Researcher: The site on this glycolate utilization protein mixes exposed hydrophobic side chains with charged groups and a glycine-rich loop. How does a binder cover the greasy parts without leaving the polar ones stripped of water and unpaired? Our starting point is a 71-residue minibinder.

Target sequence: MNITLEQAEKMILAAKKKAVELDTKMNICVVDAGANILAFVRMDGAWLGSADISLKKAKTARFFDFPTGVIGSLSQPGGSLFGIEHSNGGLISFPGGVPVKNSTGEVIGAIGVSGSTVEHDNLVAEAGANSL

Starting binder: SKREATPAEWREYGVLANELADDAERRGKVDSPAARRNALNAMEAGFRFKAQPGATPRQVIRKFRRLVLGD

Backbone model:
Amino acid sequence: MNITLEQAEKMILAAKKKAVELDTKMNICVVDAGANILAFVRMDGAWLGSADISLKKAKTARFFDFPTGVIGSLSQPGGSLFGIEHSNGGLISFPGGVPVKNSTGEVIGAIGVSGSTVEHDNLVAEAGANSL
Amino acid sequence: SKREATPAEWREYGVLANELADDAERRGKVDSPAARRNALNAMEAGFRFKAQPGATPRQVIRKFRRLVLGD
Repeated sequence: MNITLEQAEKMILAAKKKAVELDTKMNICVVDAGANILAFVRMDGAWLGSADISLKKAKTARFFDFPTGVIGSLSQPGGSLFGIEHSNGGLISFPGGVPVKNSTGEVIGAIGVSGSTVEHDNLVAEAGANSL
Repeated sequence: SKREATPAEWREYGVLANELADDAERRGKVDSPAARRNALNAMEAGFRFKAQPGATPRQVIRKFRRLVLGD
């Protein structure tokens, strides 16, 4: 039902390993099923501005139960969700946030990653989410 | 464990996604060829995510209809 701290720590280790493989410095945030912070790390040298972004990517992924890039594609000018980023205290709708599912497909939390290109951010988030 | 969508599921999904995109254009929810392409890309990525482990094409499209059209 809900992600545990032990699971969040495992995800962060897997995400950090991927970030190192990509030669990137990331902020990595895991939220629980209620979208509350469960764990956070900032790799040495990662941008300070990406800390809040990683949290908001995790929250956005959990709020909508889709990877954040899905929301971003729908929120472009002329799209049906244009402007959604101003809701919920602020959403981040570019790639790097991924819901975390258990073996039956139930969303139990989310992971958000920020610190490099959105493509690298998303690969790191997926590595974390898929480690369970 | 995780499974991937079958070719038949992808074909069904493609039909349903294009029907939703057509409906969104008719209702003014997308207003340009770029907005249509973005919506289709979002739906493809969303199905790739939700199909593991096994949401059906119709289940995922229903979620997108609620999100995009308010249905």

Modeller: All the structures and binding effects here are computed predictions, and none is an experimental measurement. At the start, the binder's second and third helices cover a hydrophobic patch around target Phe66, Val70 and Leu74. On one side, a binder loop pairs with the backbone of target Gly78 and Ser80. On the other, binder Phe49 lies against target Pro67, Pro99 and Lys101.

Researcher: Does the Gln52Asp variant bind the target more tightly than the starting design does?

Modeller: No, it is predicted to bind less tightly. Binder Gln52, in the loop after the second helix, hydrogen-bonds through its backbone to target Lys101. Aspartate might seem a natural neighbour for lysine, but the variant has no reliable docked arrangement, so its contacts cannot explain the loss.

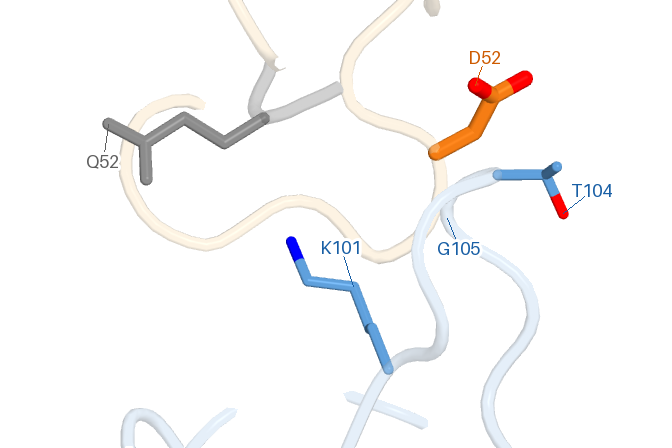
Gln52Asp is overlaid on the earlier pose, with the old side chain gray, the new one orange, and target Lys101, Thr104 and Gly105 blue. In every panel, a dashed line is a polar contact in that particular model; the discussion ignores those that don't recur across predictions.

Researcher: Tell me whether Ala45Leu/Leu67Phe gains or loses affinity.

Modeller: It loses predicted affinity. Binder Ala45, in the second helix, only grazes target Val70, while binder Leu67, in the third, rests against target Phe64 and Leu81. With both enlarged, the binder's placement becomes uncertain. Crowding is plausible, but either change could be responsible.

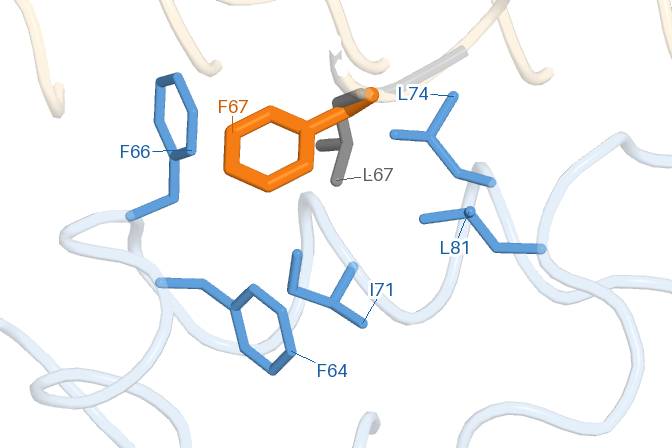
Leu67Phe is overlaid on the earlier pose beside target Phe64, Phe66, Ile71, Leu74 and Leu81.

Researcher: Any binding benefit from Phe64Ile in the binder?

Modeller: None, it is a predicted liability. The binder's own Phe64, in the third helix, covers target Phe66, Val70 and Leu74, and no dependable complex emerges with isoleucine. A smaller, branched side chain probably cannot span the patch as the flat ring does.

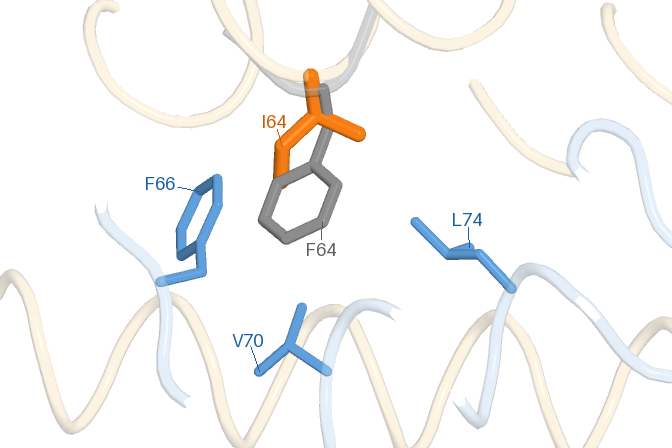
Binder Phe64Ile is overlaid on the earlier pose beside target Phe66, Val70 and Leu74.

Researcher: Does Asp31Thr bind more tightly than the running best, which is still the starting design?

Modeller: Yes, far more tightly in the prediction, and it becomes the running best. Binder Asp31, in a loop, touches target Gly78 and pairs with it backbone to backbone. Threonine keeps that pairing and adds a side-chain hydrogen bond to the glycine's backbone. The likely advantage is that its hydroxyl can donate a hydrogen bond to a carbonyl, which a charged aspartate cannot.

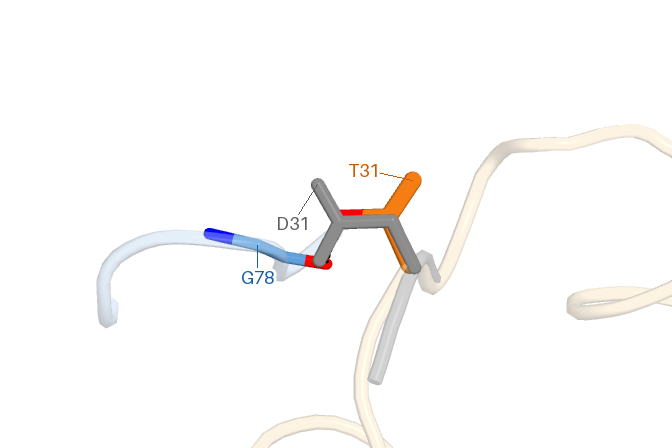
Asp31Thr is shown beside target Gly78.

Researcher: Does Ala51Val gain or lose affinity?

Modeller: It is computed to lose affinity. Neither residue at this position, at the end of the binder's second helix, makes lasting contact with the target. Binder Pro53 regains a contact with target Thr104 that disappeared with Asp31Thr, but that hardly explains a loss. Valine's poorer fit to helical geometry may be the cause.

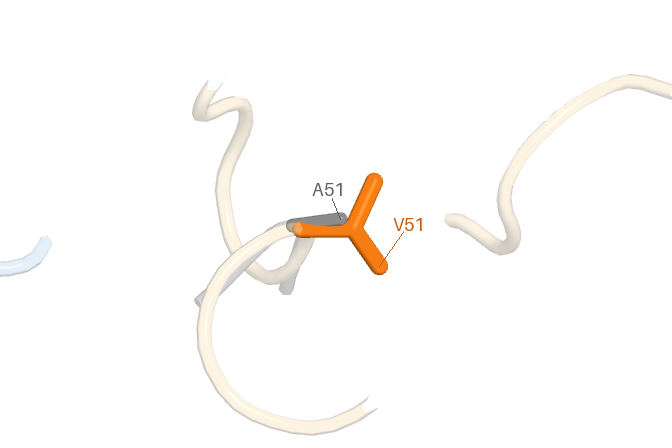
Ala51Val is shown with no target residue near enough to draw.

Researcher: Any binding benefit from Tyr13Gln/Ala45Glu?

Modeller: Yes, a predicted benefit, and both changes join Thr31 in the running best. Binder position 13, in the first helix, has no persistent target contact before or after. Binder Glu45 settles against target Val70, which alanine only brushed, perhaps using its methylene groups while the carboxylate stays in water. That is the visible difference, but neither change is tested alone, so neither can take the credit.

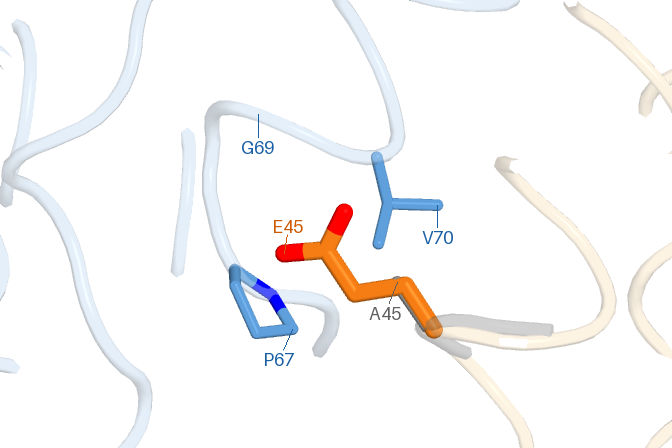
Ala45Glu is shown with target Pro67, Gly69 and Val70.

Researcher: Does Phe49Arg bind more tightly than this running best?

Modeller: No, it is expected to bind far less tightly. Binder Phe49, in the second helix, nestles against target Pro67, Pro99 and Lys101, and its backbone hydrogen-bonds to that lysine. The arginine variant cannot be placed with confidence. Proline rings make good partners for an aromatic face, whereas arginine would presumably fit them poorly and bring positive charge near the lysine.

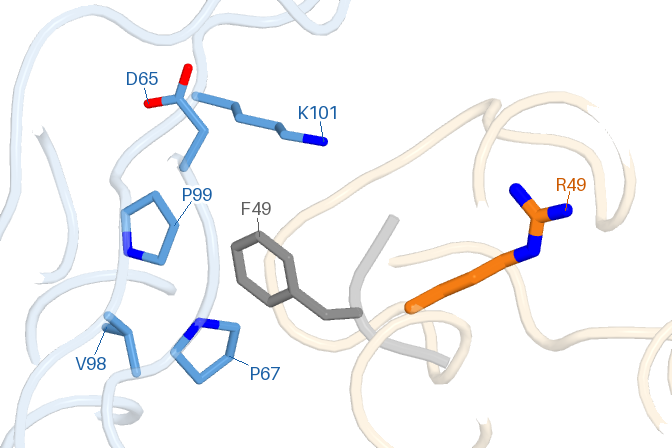
Phe49Arg is shown with target Asp65, Pro67, Val98, Pro99 and Lys101.

Researcher: Tell me whether Phe49Val gains or loses affinity.

Modeller: It loses a great deal of predicted affinity. Valine retains the contact with target Pro67 and the backbone hydrogen bond, but no longer packs against target Pro99 or Lys101. Being hydrophobic seems insufficient here without the ring's reach.

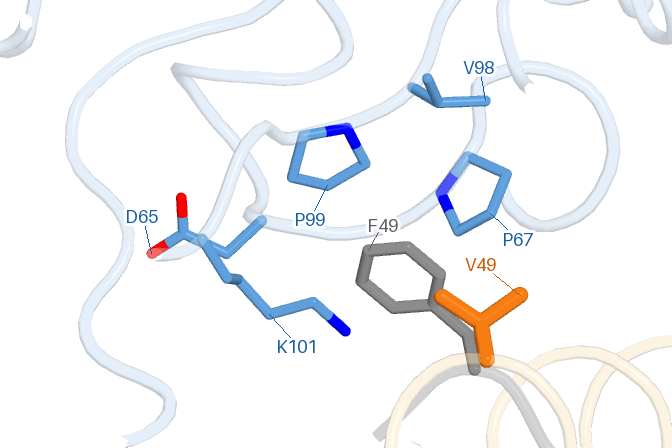
Phe49Val is shown with target Asp65, Pro67, Val98, Pro99 and Lys101.

Researcher: Any binding benefit from Ala35Ile/Gln52Ala?

Modeller: None, it is modelled as a large liability. In the binder's second helix, Ile35 extends alanine's contact with target Gly78 to Gly79. Yet binder Lys29 and Thr31 lose their hydrogen bonds to target Ser80 and Gly78. Binder position 52 also lets go of target Lys101, and binder Lys50 ends up near that like charge. Isoleucine may pry the loops apart, but with both edges of the interface disturbed, the blame cannot be assigned.

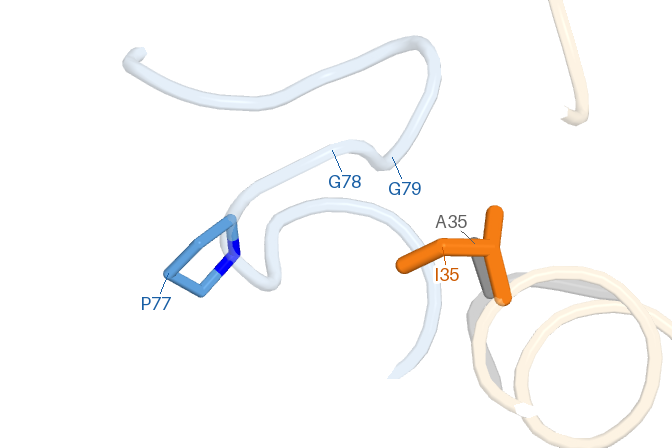
Ala35Ile is shown with target Pro77, Gly78 and Gly79.

Researcher: Does Leu67Lys bind more tightly than the running best?

Modeller: No, far less tightly, by prediction. In the running best, binder Leu67 leans on target Phe64 and Phe66. With lysine there is no trustworthy bound arrangement. A reasonable inference is that these rings cannot repay the cost of taking a charged amine out of water.

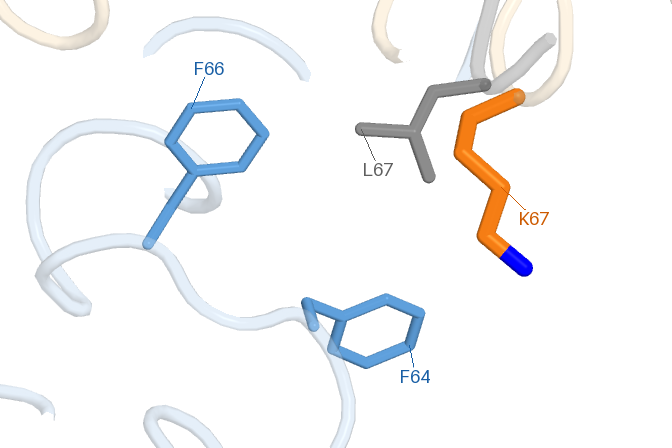
Leu67Lys is overlaid on the earlier pose beside target Phe64 and Phe66.

Researcher: Does Lys2Ser/Gly46Trp gain or lose affinity?

Modeller: Its computed affinity falls sharply. Binder Lys2, near the chain's start, has no stable target contact in the running best, and binder Gly46, in the second helix, skims target Phe66 and Val70. How the variant docks is unresolved. Tryptophan may well be too large where the helix passes so close, though the serine's effect is not separated out.

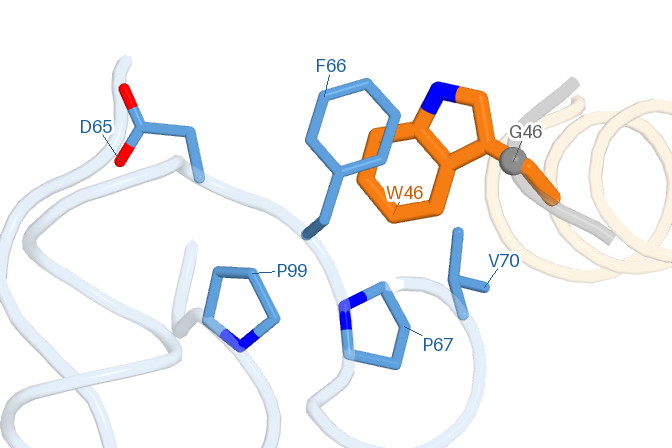
Gly46Trp is shown with target Asp65, Phe66, Pro67, Val70 and Pro99.

Researcher: Any binding benefit from Phe49Tyr?

Modeller: None. It is a predicted liability, though milder than arginine or valine. Tyrosine keeps the contact with target Pro67 and the backbone hydrogen bond to target Lys101, but gives up packing against that lysine and target Pro99. Accommodating the hydroxyl may force the ring to sit differently.

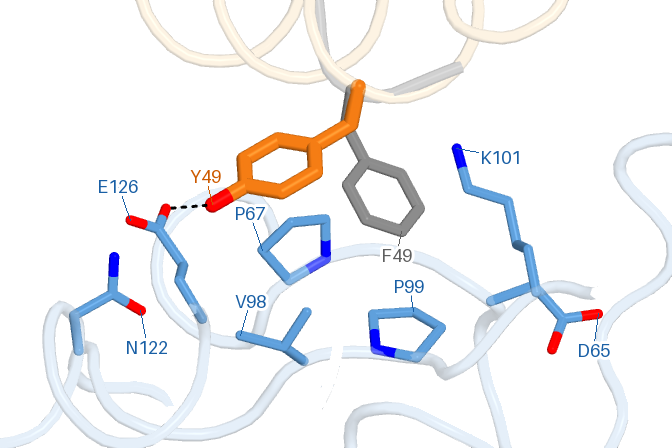
Phe49Tyr is shown with target residues including Pro67, Pro99, Lys101, Asn122 and Glu126.

Researcher: Does Phe49Tyr/Val68Leu bind more tightly than the running best?

Modeller: No, it is modelled to bind far less tightly. Here tyrosine keeps phenylalanine's contacts and adds a hydrogen bond to the backbone of target Pro99. In the third helix, binder Leu68 touches target Leu74 as valine did, but binder Lys63 comes away from target Phe66. Since tyrosine alone costs less, leucine probably adds to the damage, perhaps by nudging that helix. An extra hydrogen bond does not guarantee a better design.

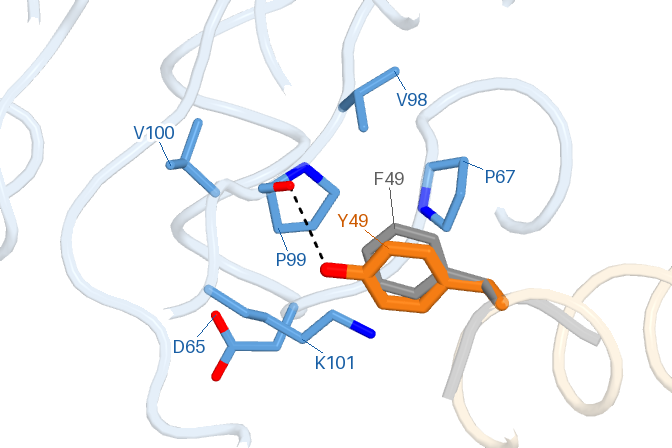
Phe49Tyr in the paired variant is shown with target residues including Pro67, Pro99, Val100 and Lys101.

Researcher: Tell me whether Ser32Tyr gains or loses affinity.

Modeller: It is predicted to lose heavily. Binder Ser32 sits in the loop beside Thr31 and makes only glancing contact with target Pro77. The tyrosine variant finds no convincing placement. Its bulk might disrupt the neighbouring backbone pairing, but there are no contacts to confirm that.

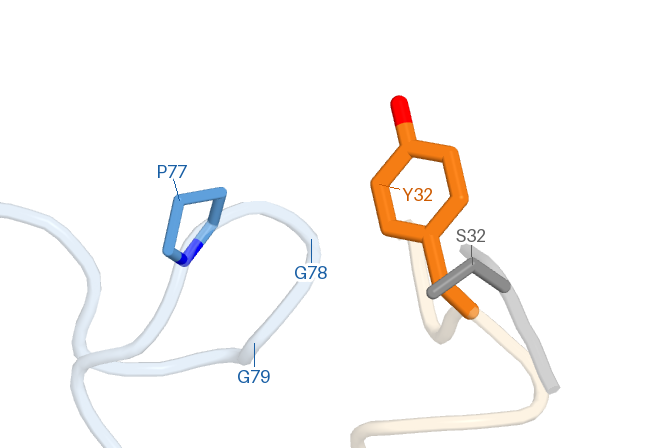
Ser32Tyr is overlaid on the earlier pose beside target Pro77, Gly78 and Gly79.

Researcher: Any binding benefit from Lys29Phe/Lys63Gly?

Modeller: None, the expected penalty is large. In the binder's loop, Phe29 preserves the backbone pairing with target Ser80 and adds packing against it. Binder Gly63 loses lysine's contact with target Phe66, and the binder shifts on the target. Glycine both removes a packing surface and tends to loosen helices, so it is a plausible cause, but the phenylalanine could contribute too.

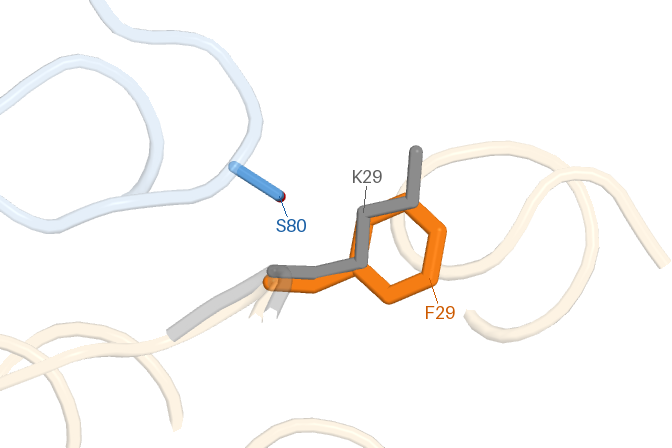
Lys29Phe is shown beside target Ser80.

Researcher: Does Lys50Tyr bind more tightly than the running best?

Modeller: Yes, it is predicted to bind more tightly, and the change is kept. Binder Lys50, in the second helix, hydrogen-bonds to the backbone of target Asp65 and lies against target Phe66. Tyrosine does both and also packs against target Lys101. The gain may come from the broader ring, from removing a positive charge near that lysine, or from both.

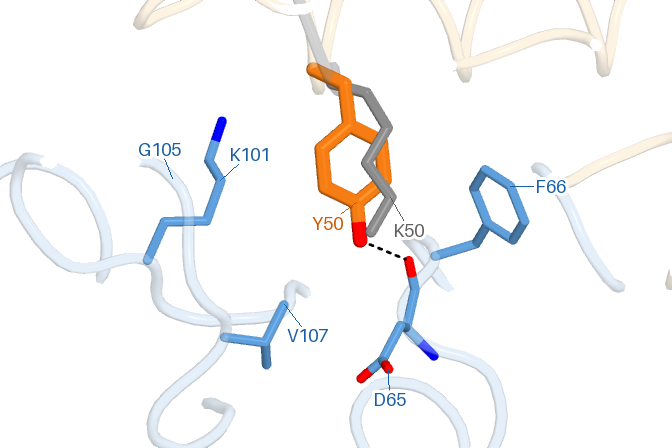
Lys50Tyr is shown with target Asp65, Phe66, Lys101, Gly105 and Val107.

Researcher: Which design is best overall?

Modeller: The one carrying Tyr13Gln/Asp31Thr/Ala45Glu/Lys50Tyr. It is predicted to bind far better than the start, with a confidently modelled interface.

Final binder: SKREATPAEWREQGVLANELADDAERRGKVTSPAARRNALNAMEEGFRFYAQPGATPRQVIRKFRRLVLGD

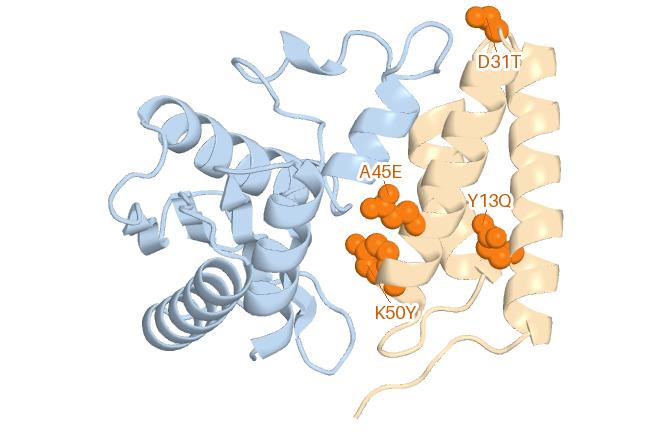
The final complex has the target in pale blue and the binder in pale orange, with side chains that differ from the start as orange spheres.

Researcher: So what does this target want from a binder?

Modeller: The predictions favor a closely fitted hydrophobic centre with hydrogen bonds at its edges. Binder Phe64, Leu67 and Val68, supported by Ala42 and Lys63, cover the patch formed by target Phe66, Val70, Leu74 and Leu81. Binder position 64 prefers a ring to isoleucine, and position 49 prefers plain phenylalanine against the target's prolines over the smaller, charged or hydroxylated alternatives tried.

At the edges, they favor neutral side chains that can donate hydrogen bonds to the target's backbone: binder Thr31 at target Gly78, and binder Tyr50 at target Asp65. The backbone hydrogen bonds of binder Lys29 and Gln52 appear worth preserving. Binder Glu45 against target Val70 is supported only in combination with binder Gln13.

They disfavor positive charge at binder positions 49 and 67, aspartate at 52, valine at 51 and tyrosine at 32. Extra bulk at binder positions 35, 46 and 68, and glycine at 63, also look risky, although that evidence comes from paired changes.